The binder covered a patch of NrdH-redoxin formed mostly by loops, with the adjoining helices and strands at its edges. This archaeal target belongs to a family of small redox proteins, and the binder was a 125-residue nanobody.

Target sequence: MTRVVVYTAPNSEWCEKVKQFLKENDIRFDEVDLSKEPERIRELEQKSGQRGVPVIDVDGVIVVGFDEEKLIKALHL

Starting nanobody: EVQLLESGGGLVQPGGSLRLSCAASGRTERINLTGWFRQAPGKGREFVATILLAGGTAYYGDSVKGRFTISRDNSKNTAYLQMNSLRAEDTAVYYCAAIDWEQNPNQIRLLYLYWGQGTQVTVSS

Co-folded model of the target and the binder:
């Protein structure tokens, strides 16, 4: 079972584009909204090497930003 | 750089009310979100409420919905947390937080987090 986690913040077009892409491809995901859990920015930084959103963790494969090609590869689409 | 200063904490009886203030200073024009978090003894920090600068949309933790209201006064760079119908479970140190985020051309948004020093709220008979 593939676990997908998306790190987001409000008012981000790119975060919304990622979520829409995953929904359109029937990918179930957990959302970490950093405005509600800001302590987890450290977790985001540790996983991705930077503090920006969106970040998508696909079973440990980290995709930074809305990078459709990397998402397709990580999700085997 | 942003500094946050909380005030308004204190001792109150169950069912009572308090209003917390969070005054921001420094480069406040870059703050996109202000919020309140709390930490009870022996527990982790819990989300209470946030308010977006743009549009003023507010979000609340499930344990405080309907009892707490977050607001802000942009002319004073100050956010407020109105706490009504207080319960013993609301006893905690309340921290103001602010998030500055910076849009960049690489389809990401950088996040910078600032914390205040905390103000004690004690709800006791």

All structures and binding changes here came from a computer model's assessment of each interface, not from experiments. Residues are numbered sequentially along each chain, without an antibody numbering scheme. Every mutation was in the binder, and each variant was compared with the baseline, the best design up to that point. The starting nanobody served as the first baseline and had no reliable pose, so its residues had no contacts that could be trusted.

The first variant was Q107->M, in CDR3. When it was modeled, the complex with the target was about as stable as before, and the baseline stayed. The methionine did settle against target W14, G52 and V53, a reasonable home for a flexible nonpolar side chain, but that alone brought no clear gain.

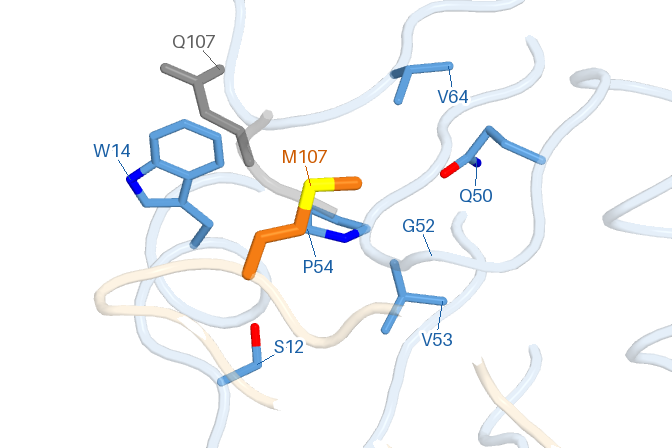
Q107->M near target W14, G52 and V53, with the old binder laid onto the new pose, the old side chain gray, the new one orange and target residues blue. Throughout, dashed lines are the polar contacts of just the one model drawn; only those that persist from model to model count as bonds in the text.

L33->M/L111->F/L113->I exchanged a leucine in CDR1 and two in CDR3, none with known contacts, for other hydrophobic residues. The complex was predicted to form less readily, and the set was dropped. The pose remained uncertain, so contacts could not explain the loss.

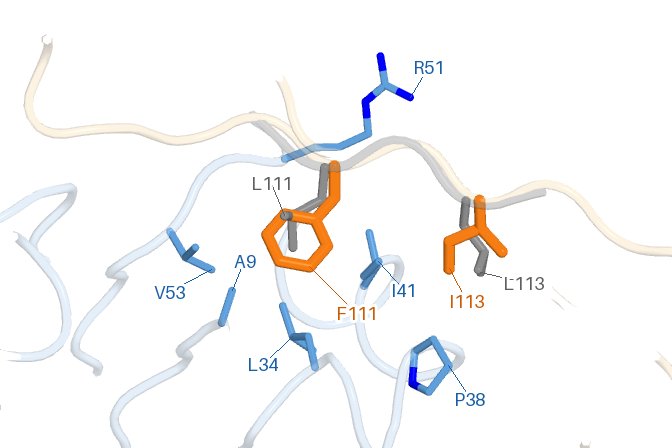
L111->F and L113->I, with target L34, P38, I41 and R51 among the residues drawn.

N106->G removed a CDR3 side chain that had no established partner. The predicted outcome was an essentially unchanged complex, and the baseline stood. The glycine made no consistent contact with the target.

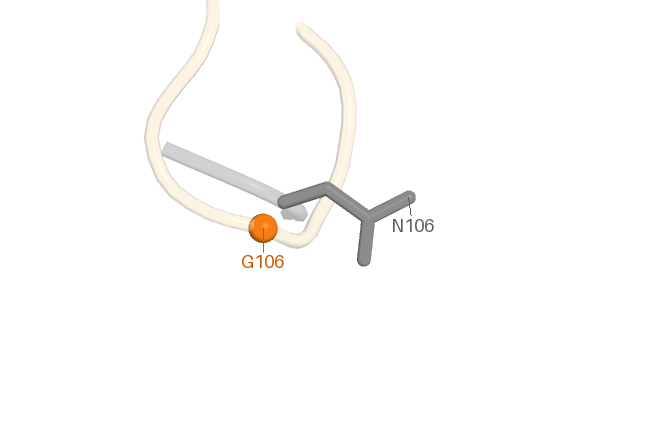
N106->G, with no target residue close enough to draw.

R109->Y replaced a charged CDR3 residue, also without a known partner, with an aromatic one. In the model, stability was about the same, and the mutation was not kept. There was still no dependable pose in which to judge the ring.

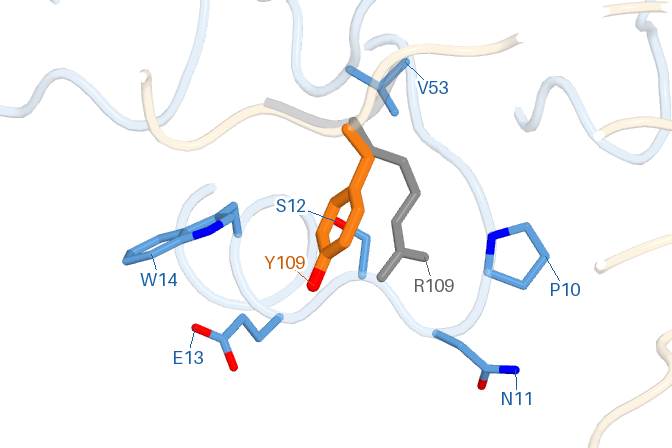
R109->Y, shown with target P10 through W14 and V53.

I99->K put a positive charge near the start of CDR3, where the isoleucine's contacts were unknown. With this mutation the complex was expected to form less readily, so it was discarded. Lysine may have suited the loop's base poorly, but no trustworthy pose emerged to support that idea.

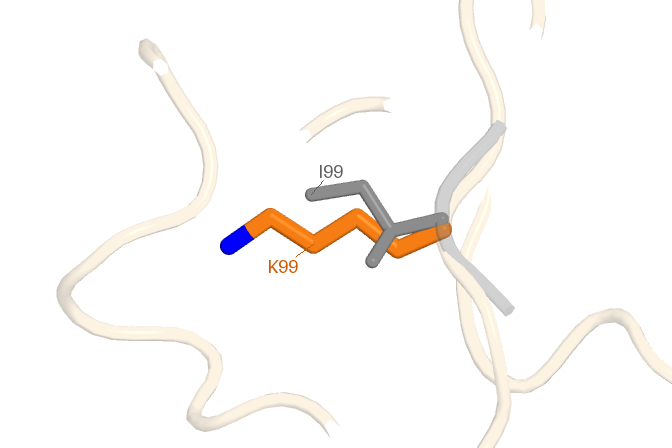
I99->K, with the old binder laid onto the new pose and no target residue within drawing range.

N106->G/Q107->M/L110->F combined two earlier mutations with a new one in CDR3, still on the unplaced starting design. The computed outcome was a much more stable complex, and this became the baseline.

Binder F110 sat among target A9, L34, I41 and V53, while its backbone hydrogen bonded to target R51, including a backbone-to-backbone bond. Binder M107 lay against target W14, G52 and V53, and binder G106 grazed target S12, W14, V53 and P54. The phenylalanine probably anchored the loop by filling a hydrophobic pocket. The other two mutations had each done little alone, but L110->F was never tested alone, so the gain belonged to the combination.

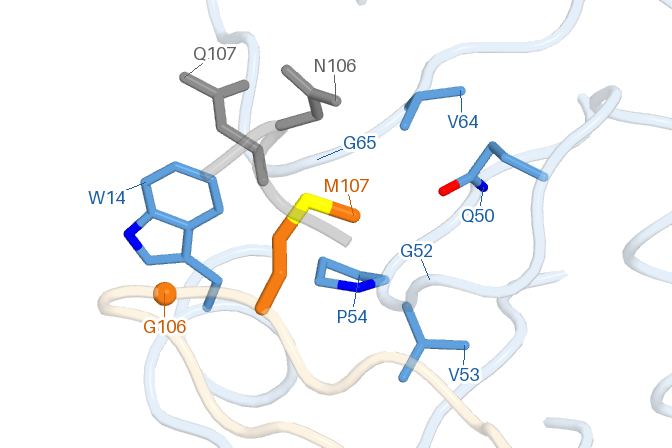
Q107->M and N106->G near target W14, G52, V53 and P54, with the old binder laid onto the new pose.

L52->F/M107->N/F110->N changed a CDR2 leucine that rested on target P10 and N11, the methionine on target W14, G52 and V53, and the phenylalanine in the pocket. When this variant was modeled, the complex was strongly destabilized, and it was rejected.

Binder F52 retained only target P10, and binder N107 only target W14. Binder N110 kept the backbone-to-backbone bond with target R51 but lost the pocket packing. Other CDR3 contacts disappeared too, though some new ones formed elsewhere. Small polar amides were likely poor substitutes on these nonpolar surfaces, although the three effects could not be separated.

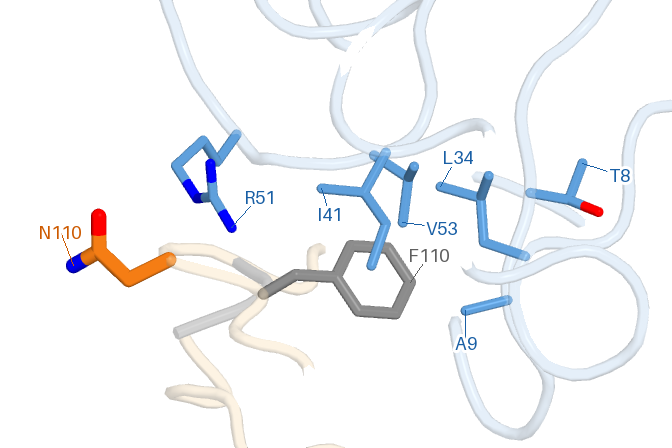
F110->N, shown with target T8, A9, L34, I41, R51 and V53.

Q103->T shortened a CDR3 glutamine that hydrogen bonded to the backbone of target N11. The complex was predicted to form about as readily, and the baseline was retained. Threonine made no lasting contact, and binder M107 shifted from target W14 toward V64. The lost bond was apparently dispensable, perhaps because water could satisfy the same groups.

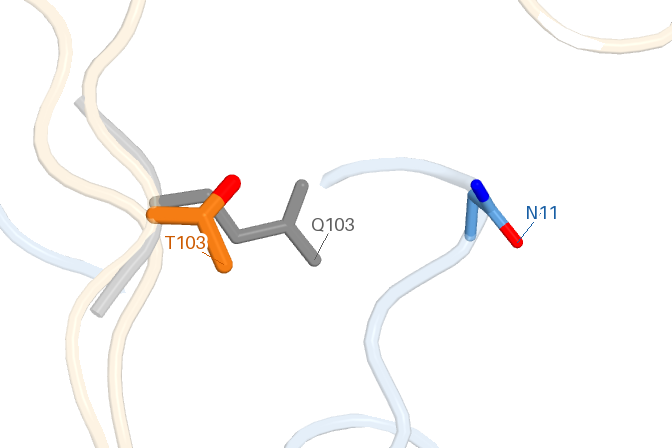
Q103->T beside target N11.

G106->E/L111->Y altered the glycine that grazed target S12, W14, V53 and P54 and a leucine that only brushed target R51. The modeled result was a large loss of stability, and neither mutation was kept. The glutamate lay against target W14, the tyrosine still only brushed target R51, and binder R109 lost its contact with target G52. A charged side chain may have crowded a close approach that suited glycine, but the tyrosine could also have been responsible.

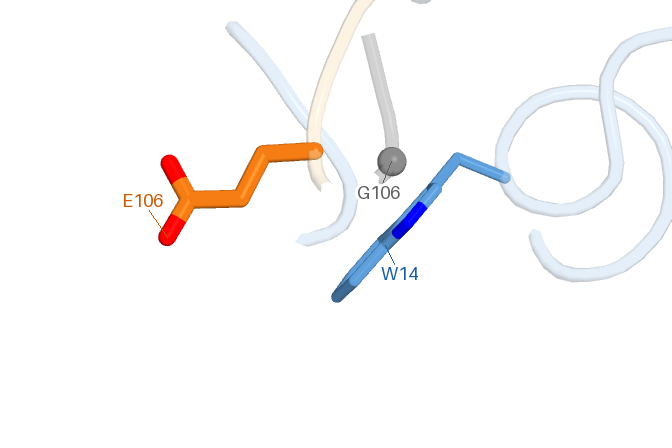
G106->E beside target W14.

N32->S/R109->Y paired a CDR1 position that had no regular target contact with the arginine lying on target G52. Modeling showed a stabilized complex, and both mutations entered the baseline. Binder S32 stayed off the target, while binder Y109 lay on target G52.

Glycine leaves its backbone exposed, which can suit a flat ring, and removing a positive charge near target R51 may also have helped. R109->Y had done little in the starting design, so it might have needed a settled loop to matter. The serine could equally have contributed indirectly.

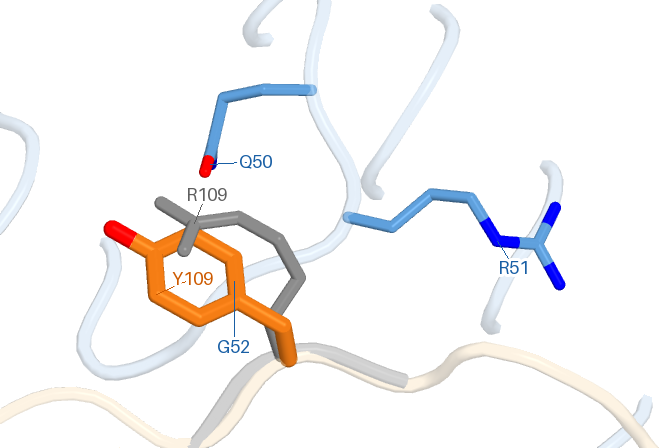
R109->Y, shown with target Q50, R51 and G52.

F110->W enlarged the ring that sat among target A9, L34, I41 and V53, at the position hydrogen bonded to target R51. The complex was predicted to form far less readily, so phenylalanine stayed.

The tryptophan merely skimmed target R51 and G52, having lost both the pocket and the hydrogen bonds, and binder Y109 came off target G52. New backbone bonds from binder P105 and G106 to target E13 and S12 did not compensate. Since this was a single mutation, it gave the clearest evidence about the pocket, which seemed too small for an indole.

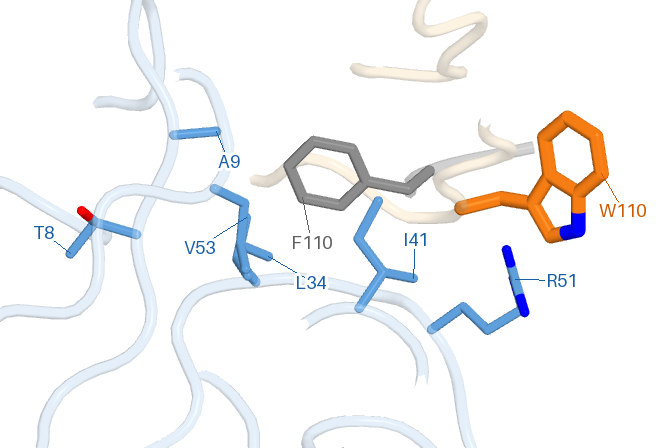
F110->W, shown with target A9, L34, I41, R51 and V53.

L33->F/P105->R/F110->M changed a leucine in light contact with target P10 and S35, a CDR3 proline just touching target W14, and the pocket phenylalanine. The computed outcome was a less stable complex, and the baseline held.

Binder F33 pressed more fully on target P10 and S35, while binder R105 remained marginal at target W14. Binder M110 kept the bonds to target R51 but packed on target P38 and I41, leaving A9, L34 and V53. Methionine probably filled the pocket less well than phenylalanine, though the other mutations may have shared the cost.

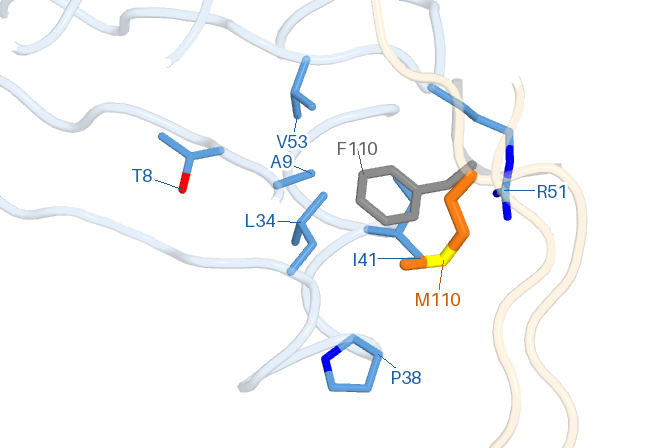
F110->M, shown with target A9, L34, P38, I41, R51 and V53.

L113->V trimmed a CDR3 leucine that leaned on target P38. When it was modeled, the complex was stabilized, and the valine was carried forward. It still met target P38, while binder I99 gained a contact with target S35 and binder I108 lost one with target V53. The shorter side chain may have let the base of the loop seat more comfortably.

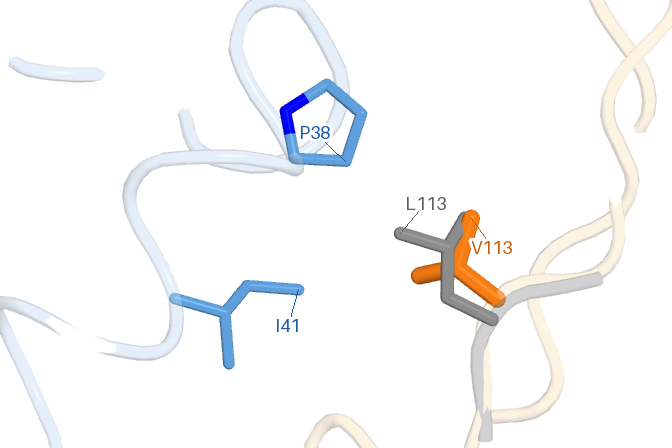
L113->V near target P38 and I41.

L33->I moved the branch point of the CDR1 side chain that lightly touched target P10 and S35. The complex was expected to form less readily, and leucine was kept. Isoleucine made the same faint contacts, and binder W101 even gained one with target A9, so the contacts did not account for the decline.

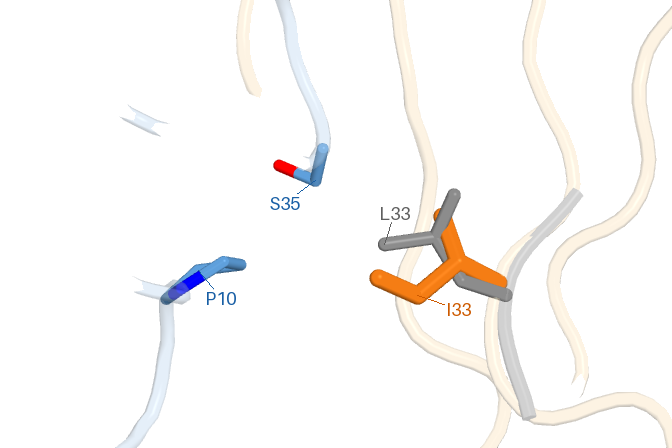
L33->I, shown with target P10 and S35.

L52->G/V113->P changed the leucine then resting on target N11 and the valine on target P38. The predicted outcome was a greatly destabilized complex, and the pair was discarded. The binder no longer had a reliable pose. Glycine removed a packing side chain and proline restricted the CDR3 backbone, and either could plausibly have unseated it.

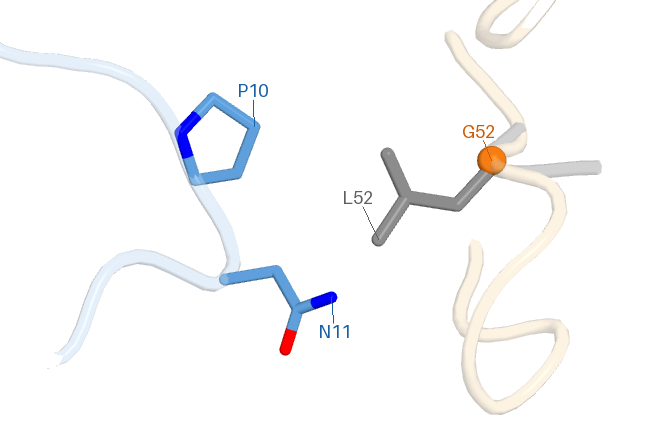
L52->G near target P10 and N11, with the variant laid onto the earlier design's pose.

P105->G replaced the proline that made only glancing contact with target W14. In the model the complex became more stable, and this variant took over as the baseline. The glycine had no persistent target contact, so the benefit was probably conformational. A freer backbone could have helped the following residues lie against the target.

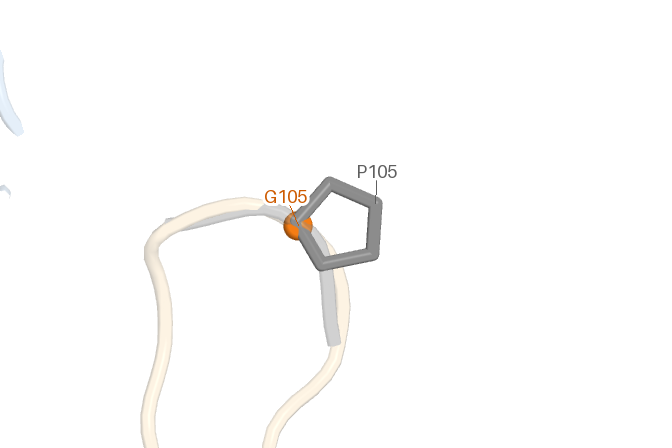
P105->G, with no target residue near enough to be shown.

L53->V/I99->F/M107->R changed a CDR2 leucine with no regular contact, the isoleucine on target S35, and the methionine then spanning target W14, G52, V53 and G65. The complex was predicted to form much less readily, and none of the three was kept.

Binder V53 stayed off the target. Binder F99 reached target S35 and P38, while binder V113 lost its contact with that proline. Binder R107 kept target W14 and hydrogen bonded to the backbone of target F66, but gave up the rest of the methionine's patch. Lost nonpolar packing and crowding around target P38 were both plausible causes.

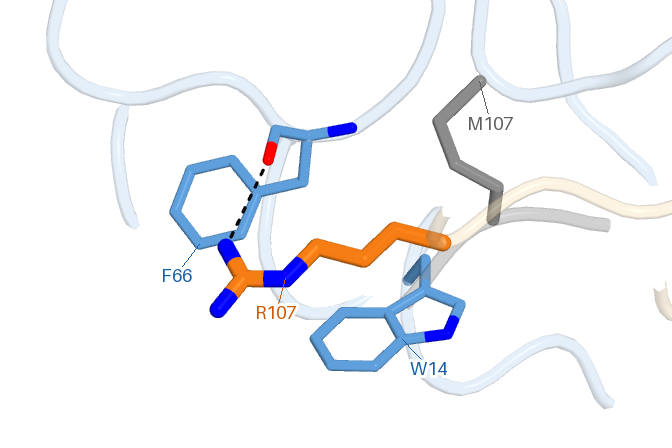
M107->R near target W14 and F66, with the old binder laid onto the new pose.

G55->T/Y112->D changed one position in CDR2 and one in CDR3, neither in steady contact with the target. The modeled outcome was a practically unchanged complex, so the baseline remained. Neither new residue engaged the target, which probably explained the tolerance.

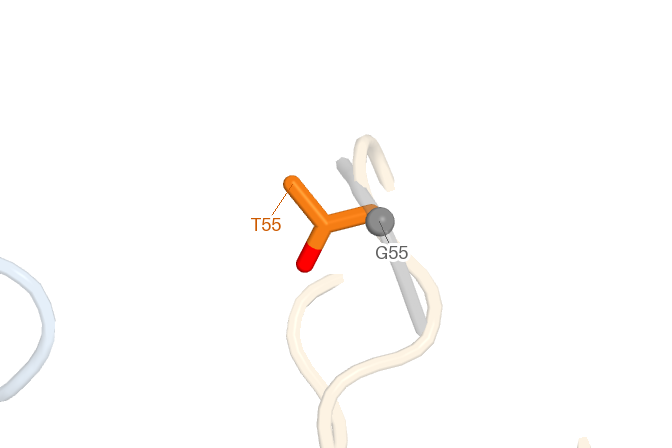
G55->T, with no target residue close enough to appear.

The best design overall carried N32->S/P105->G/N106->G/Q107->M/L110->F/R109->Y/L113->V. It was predicted to bind far better than the starting nanobody, with a confidently modeled interface.

Final nanobody: EVQLLESGGGLVQPGGSLRLSCAASGRTERISLTGWFRQAPGKGREFVATILLAGGTAYYGDSVKGRFTISRDNSKNTAYLQMNSLRAEDTAVYYCAAIDWEQNGGMIYFLYVYWGQGTQVTVSS

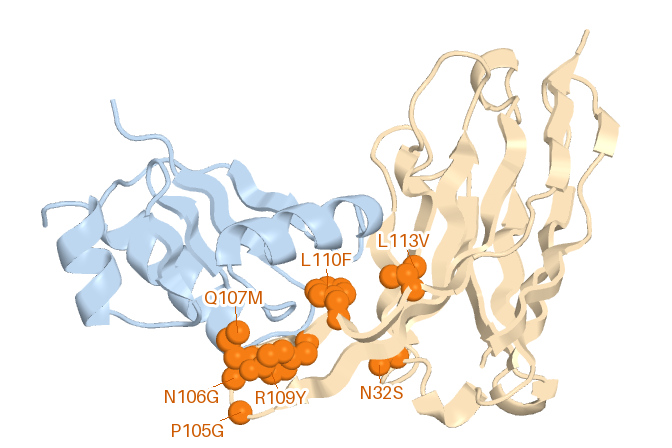
The whole final complex, with the target pale blue, the binder pale orange and the side chains that differ from the start as orange spheres.

The predictions favored an interface carried by binder positions 107 to 110. Position 110 did best with phenylalanine among target A9, L34, I41 and V53, its backbone bonded to target R51. The best design had flexible, nonpolar methionine at 107 across target W14, G52, V53 and G65, and a flat tyrosine at 109 over target G52. Between them, binder I108 packed on target A9 and S12 and paired its backbone with target V53, though it was never varied.

Around that core, the predictions favored glycine at binder position 105, a compact valine at 113 and leucine over isoleucine at 33, with glycine at 106 supported only in combinations. Binder L52, Y59 and W101 covered target P10 and N11, while binder I99 and framework residues F37, F47 and W115 covered target S35, K36 and P38.

The clearest thing to avoid was tryptophan at binder position 110. Polar or charged replacements at 106, 107 and 110, and proline at 113, also appeared in strongly disfavored variants, though always with other mutations. Extra hydrogen bonds did not rescue the predicted binding when the core's nonpolar packing was lost.